The target was a bacterial BON domain-containing protein. Its binding site comprised one face of a helix, an adjacent β-strand and nearby loops.

Target sequence: MDTAGSTPEGSGWYEIRIQGRLDSRWSARFAGMTLTTGDGYTLLAGPIVDQAALHGLLHQLRDLGLPLVSVRQVHTDDVPHAPHHRDTTGA

Starting minibinder, 75 residues: SAAMLRRRAVRRLEREAKEVILPWLTGDRTVRPHFWLTPNTEVDAIFRRDGGDVVANVIMRIGTRVYPFTERFPV

A model of the two together, with the target as the first chain:
């Protein structure tokens, strides 16, 4: 069965927007997520391993009492955190 | 097929609506989930509350093809 080696459903890089501001101390609460505040919202961006982890994160955000605006999974080709060596000049 | 991908999208949307998103859908608020089912299948939706239901207005894209639809989830 090739399903045992498949990427879990819901895994990927996410951008989650909530209305309002969270100060920088909340970065530690959301390990693996980067918090950026601007224009009346807070953006959480980072990797999520599966749907259960996504739902757990969203439950934690609900406890903060700030409105959720959007939950966007980034396309795999556009993932910003991809440590790799681009050696196009390797002559 | 498109029908199979729509069913997968609907199952994931229903799970998110019922298990996670519902508490944020107070009043006239909406929440916009957006995810990829496969590398070429994109799902973009808007959840809102309508009485005892969550309504999802959905656009699913498979490559260049676009499949708009609406789903309703009783809660």
């Amino acid at each position: 069965m090739d399903t045992a080696g498949s990427t879990p459903e819901g895994s990927g890089w996410y951008e989650i927007r909530i209305q309002g501001r969270l100060d920088s101390r909340w970065s530690a609460r959301f390990a693996g997520m980067t918090l950026t505040t601007g224009d009346g919202y807070t953006l959480l961006a980072g990797p999520i391993v599966d749907q259960a982890a996504l739902h757990g994160l969203l439950h934690q955000l609900r406890d903060l009492g700030l409105p959720l605006v959007s939950v966007r999974q980034v396309h795999t080709d556009d993932v910003p955190h991809a440590p790799h060596h681009r050696d196009t000049t390797g002559a | 097929s498109a029908a199979m991908l729509r069913r997968r999208a609907v199952r994931r949307l229903e799970r998110e609506a019922k298990e996670v998103i519902l508490p944020w859908l107070t009043g006239d608020r909406t929440v916009r989930p957006h995810f990829w089912l496969t590398p070429n299948t994109e799902v973009d939706a808007i959840f809102r509350r309508d009485g005892g239901d969550v309504v999802a207005n959905v656009i699913m894209r498979i490559g260049t093809r676009v499949y708009p639809f609406t789903e309703r989830f009783p809660v």

All structures and outcomes were computed, and none was measured.

In the starting design, the binder's helix lay against target Gln51, His55, Leu58 and Arg62, while its first strand paired with target Val69, Val71 and Gln73. Each variant was made from and compared with the current lead, initially this design.

Glu19Ala + Pro39Ala changed a helix residue that grazed target His55 and a loop residue whose backbone hydrogen-bonded to target His75. The predicted verdict was a severely impaired binder. No reliable pose emerged, and the two substitutions' effects could not be separated.

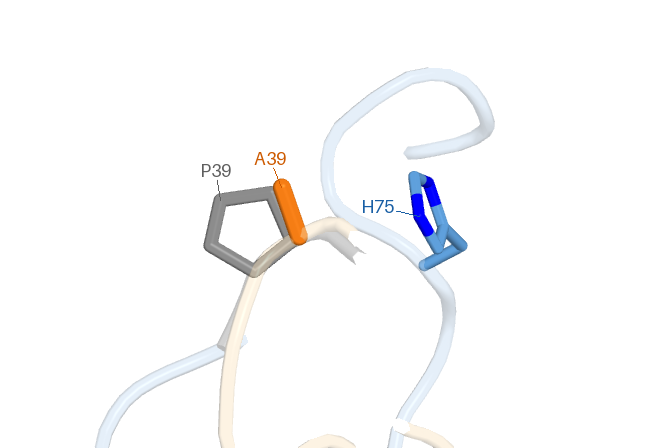
Pro39Ala overlaid on the earlier pose near target His75, with the old side chain gray, the new one orange and target residues blue. The close-ups each come from a single predicted structure, whose polar contacts are dashed; the text goes by what most predictions agree on, which may be fewer bonds.

Pro23Ala + Pro39Val replaced the helix proline resting on target Arg62 and the loop proline bonded to target His75. Modelled recognition was far poorer than in the current lead. The complex could not be confidently placed. Either proline may have held the backbone in a useful shape, but neither was tested alone.

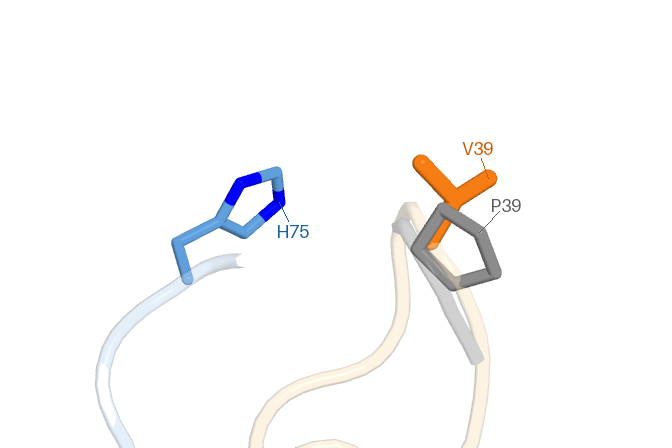
Pro39Val overlaid on the earlier pose beside target His75.

Arg12Glu reversed the charge of a helix residue that hydrogen-bonded to target Tyr14 and touched Gln51. Predicted affinity moved sharply downward. No dependable pose was found, although repulsion from nearby target Glu9 was a plausible cause.

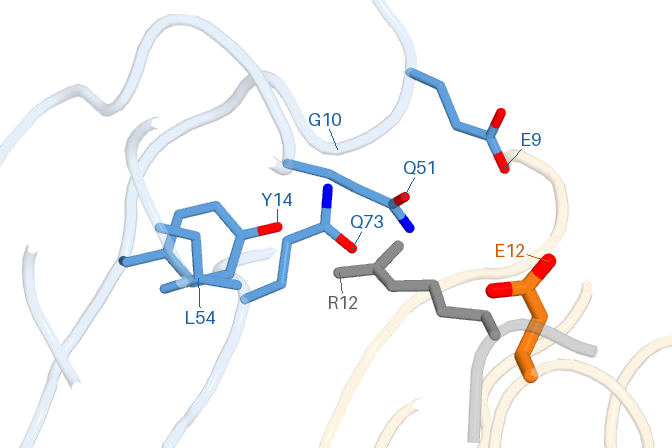
Arg12Glu with target Glu9, Tyr14, Gln51 and Gln73.

Val20Arg altered a helix residue seated against target His55 and Leu58. In silico, affinity declined steeply relative to the current lead. The binding arrangement became uncertain, probably because a long, charged side chain fitted poorly into this close, largely nonpolar contact.

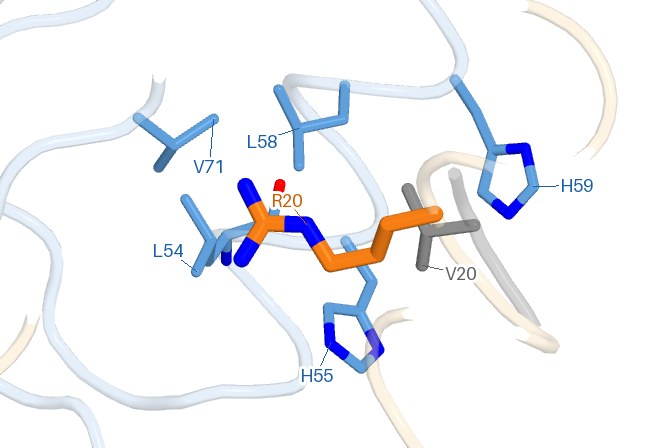
Val20Arg overlaid on the earlier pose near target Leu54, His55 and Leu58.

Glu19Gln neutralized the helix residue at the edge of target His55. The variant was predicted to be a much weaker binder and had no convincing pose. The charge may have mattered, but so faint a contact did not explain the loss.

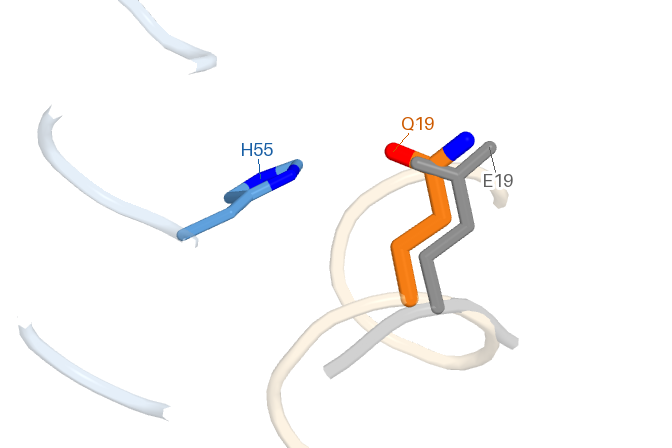
Glu19Gln overlaid on the earlier pose beside target His55.

Ile21Phe + Trp36Phe changed both helix and strand. Binder Ile21 scarcely reached target Leu58 and Leu68, while Trp36 lay against target Gln73 and His75 and hydrogen-bonded with Gln73. Predicted recognition improved, and the variant became the current lead.

Phe21 nestled among target Leu58, Leu68 and Val71. Phe36 kept the packing and its own backbone bond to target Gln73, but lost the tryptophan side chain's bond. Binder Arg12 also lost its bond to target Tyr14, and binder Trp24 its contacts with target Leu58 and Leu66. Fuller coverage of the hydrophobic patch may have outweighed these losses, although neither substitution could be credited alone.

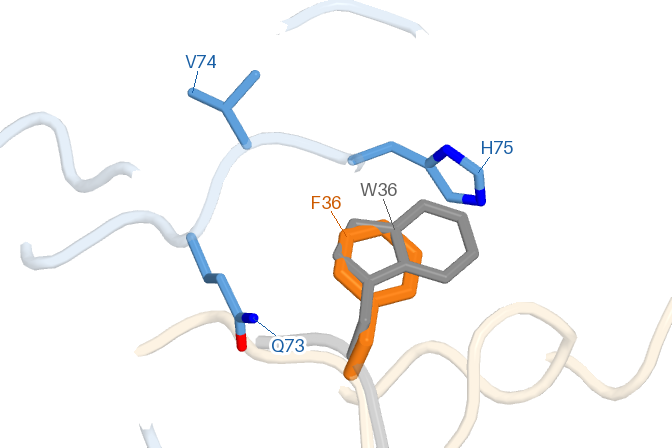
Trp36Phe with target Gln73, Val74 and His75.

Phe21Asn placed a small amide at the helix position facing target Leu58, Leu68 and Val71. Computed affinity moved far downward. No trustworthy pose remained, consistent with the cost of burying a polar group among hydrocarbon side chains.

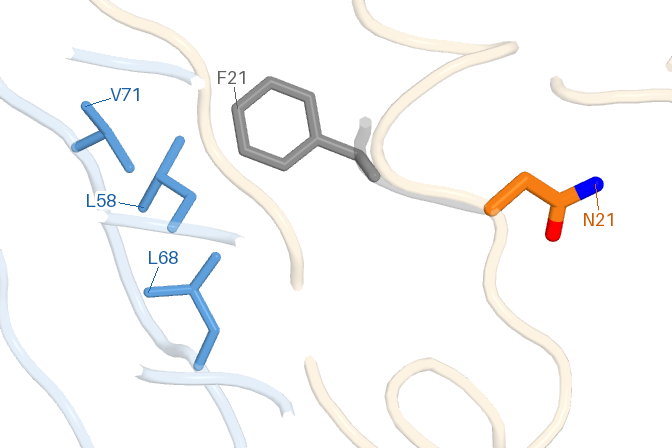
Phe21Asn overlaid on the earlier pose among target Leu58, Leu68 and Val71.

Arg29His changed a loop residue that leaned on target Pro67. In silico, affinity was on par with the current lead, which was retained. His29 hydrogen-bonded to the backbone of target Leu68, and binder Trp24 regained target Leu58 and Leu66, without evident net benefit.

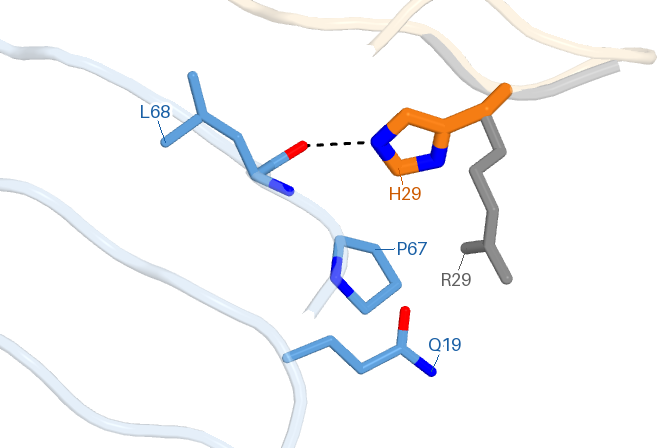
Arg29His with target Gln19, Pro67 and Leu68.

Arg29Ala removed most of the same side chain beside target Pro67. The prediction was an equivalent binder, and the substitution was not kept. Ala29 made no persistent target contact, while binder Trp24 recovered the same two contacts. The arginine therefore appeared dispensable.

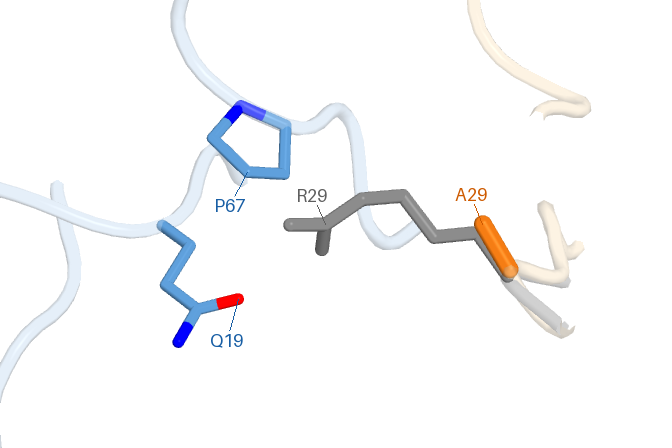
Arg29Ala with target Gln19 and Pro67.

His34Val altered a strand residue that paired through its backbone with target Val71 and Gln73, touched Arg72 and made a side-chain bond to the Gln73 backbone. Modelled recognition improved, making this variant the current lead. Val34 preserved the pairing and the contact with target Arg72 but gave up the side-chain bond. The contacts did not explain the gain, though β-branched valine favors strands and may have steadied this one.

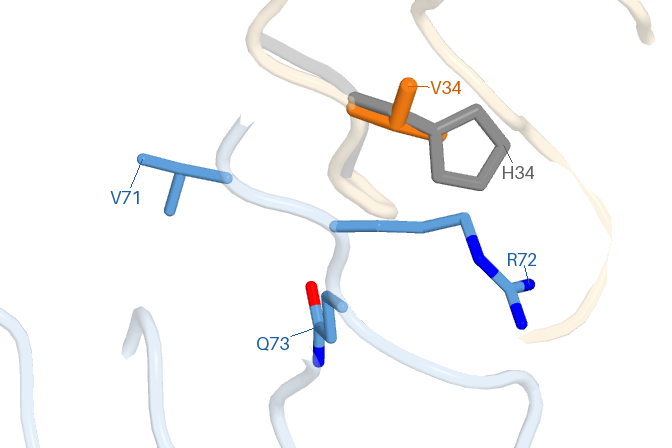
His34Val with target Val71, Arg72 and Gln73.

Pro33Phe replaced a strand residue that only brushed target Val71. Predicted affinity moved upward, and the substitution was carried forward. Phe33 settled against target Val71, and binder Glu16 gained packing and a hydrogen bond with target His55. Both the added nonpolar surface and the removal of proline, which disrupts regular strands, may have helped.

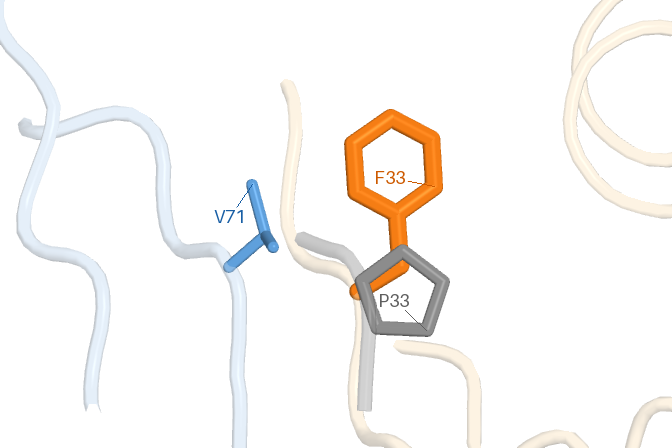
Pro33Phe beside target Val71.

Phe36Asn changed the strand residue that rested on target Gln73 and His75 and bonded to Gln73 through its backbone. In silico, affinity declined relative to the current lead. Asn36 kept only the His75 contact, and binder Pro39 lost its bond to that target residue. Binder Arg12 and Phe35 gained contacts with target Gln73, apparently without compensating. An aromatic ring probably helped seat this end of the strand.

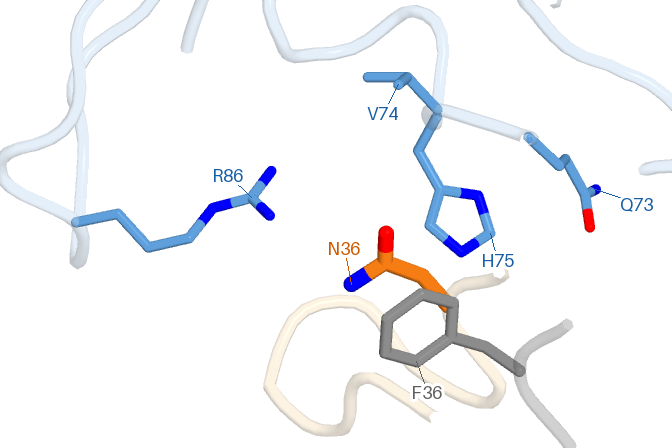
Phe36Asn with target Gln73, Val74, His75 and Arg86.

Arg12His replaced a helix arginine that by then formed a salt bridge with target Glu9. The computed verdict was a comparable binder, so Arg12 stayed. His12 made only glancing contact with target Glu9 and Gln51, suggesting that the salt bridge was not essential in this background.

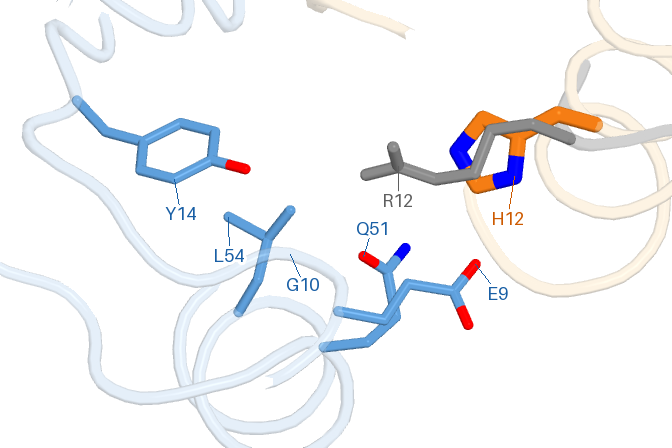
Arg12His with target Glu9, Tyr14 and Gln51.

Arg29Tyr put a phenol ring at the loop position touching target Pro67. Predicted recognition was about equal to that of the current lead, which was kept. Tyr29 contacted target Pro67 and Leu68 and bonded to the Leu68 backbone. Binder Trp24 again recovered target Leu58 and Leu66, whereas binder Glu16 lost a hydrogen bond to target Gln51. Extra contacts from this loop seemed to count for little.

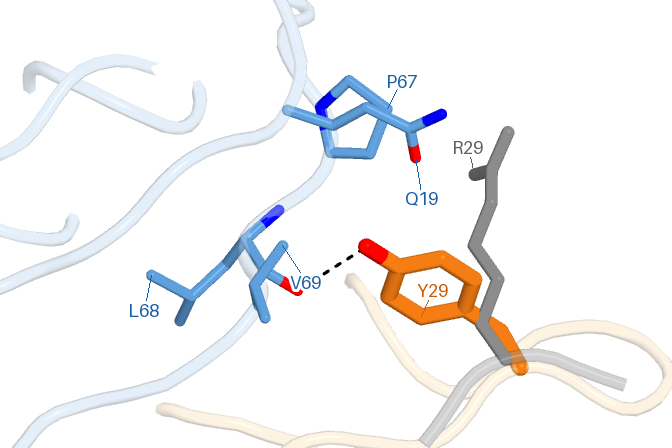
Arg29Tyr with target Gln19, Pro67, Leu68 and Val69.

Arg32Asn altered a strand residue that paired with target Val69 and Val71 and lay against Ser70. Modelled affinity did not move appreciably, and the substitution was not adopted. Asn32 retained those contacts and added a hydrogen bond to target Arg72. The position probably contributed mainly through its backbone.

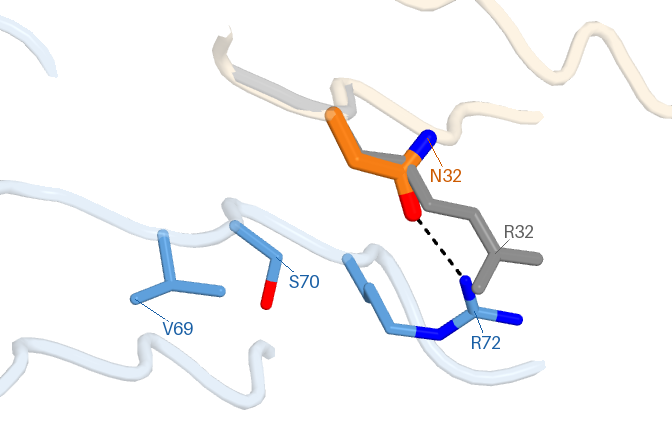
Arg32Asn with target Val69, Ser70 and Arg72.

Phe21Leu shrank the helix side chain lodged among target Leu58, Leu68 and Val71. In silico, affinity roughly matched the current lead, and Phe21 was retained. Leu21 only skimmed target Leu68, while binder Arg15 gained contact with target Gln51. Set beside the asparagine result, this suggested that nonpolar character mattered more than the ring itself.

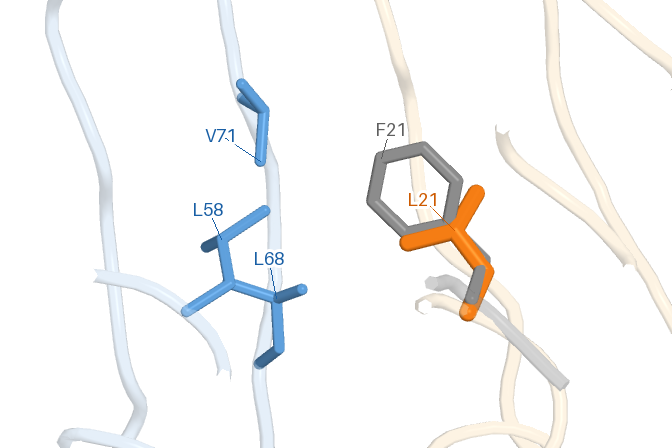
Phe21Leu with target Leu58, Leu68 and Val71.

Glu16Phe replaced a helix residue that hydrogen-bonded to target Gln51 and His55. The variant was predicted to bind about equally well and did not displace the current lead. Phe16 spread across target Gln51, Leu54, His55 and Leu58. Binder Arg12 gained contact with target Gln51, and binder Trp24 regained target Leu58 and Leu66. The new packing may simply have offset the lost hydrogen bonds.

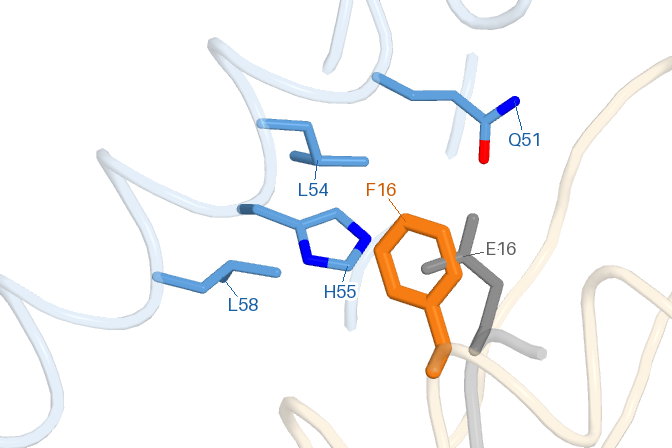
Glu16Phe with target Gln51, Leu54, His55 and Leu58.

The best design overall carried Ile21Phe + Pro33Phe + His34Val + Trp36Phe. It ranked far above the starting design and had a confidently predicted interface.

Final sequence: SAAMLRRRAVRRLEREAKEVFLPWLTGDRTVRFVFFLTPNTEVDAIFRRDGGDVVANVIMRIGTRVYPFTERFPV

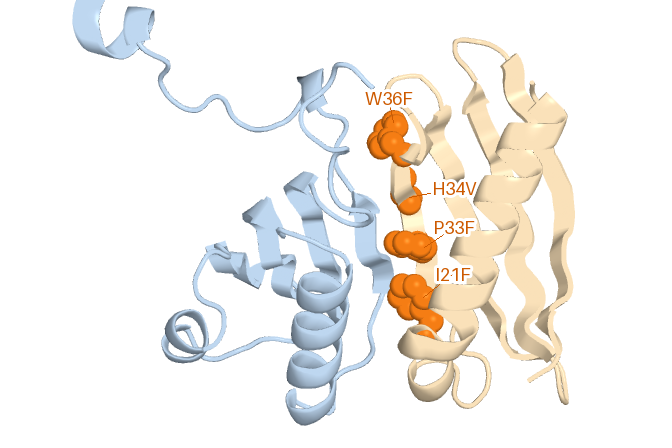
The final complex, with the target pale blue, the binder pale orange and side chains differing from the start as orange spheres.

Overall, the predictions favored a binder strand paired with target Val69, Val71 and Gln73 through the backbones of positions 32, 34 and 36. This strand fared best with phenylalanine at 33, valine at 34 and an aromatic ring at 36. On the binder's helix, they favored compact Val20 against target His55 and Leu58, and phenylalanine or leucine at 21 facing the hydrophobic patch around target Leu68. Binder Trp24 covered target Leu61, Arg62, Pro67 and Leu68, although it was never varied. Binder positions 16, 29 and 32 tolerated the alternatives tried, and added contacts there brought no clear predicted gain.

The predictions disfavored glutamate at binder position 12, arginine at 20, asparagine at 21 or 36, and neutralizing Glu19. They also gave reason for caution in replacing binder Pro23 and Pro39, although that evidence came only from paired substitutions.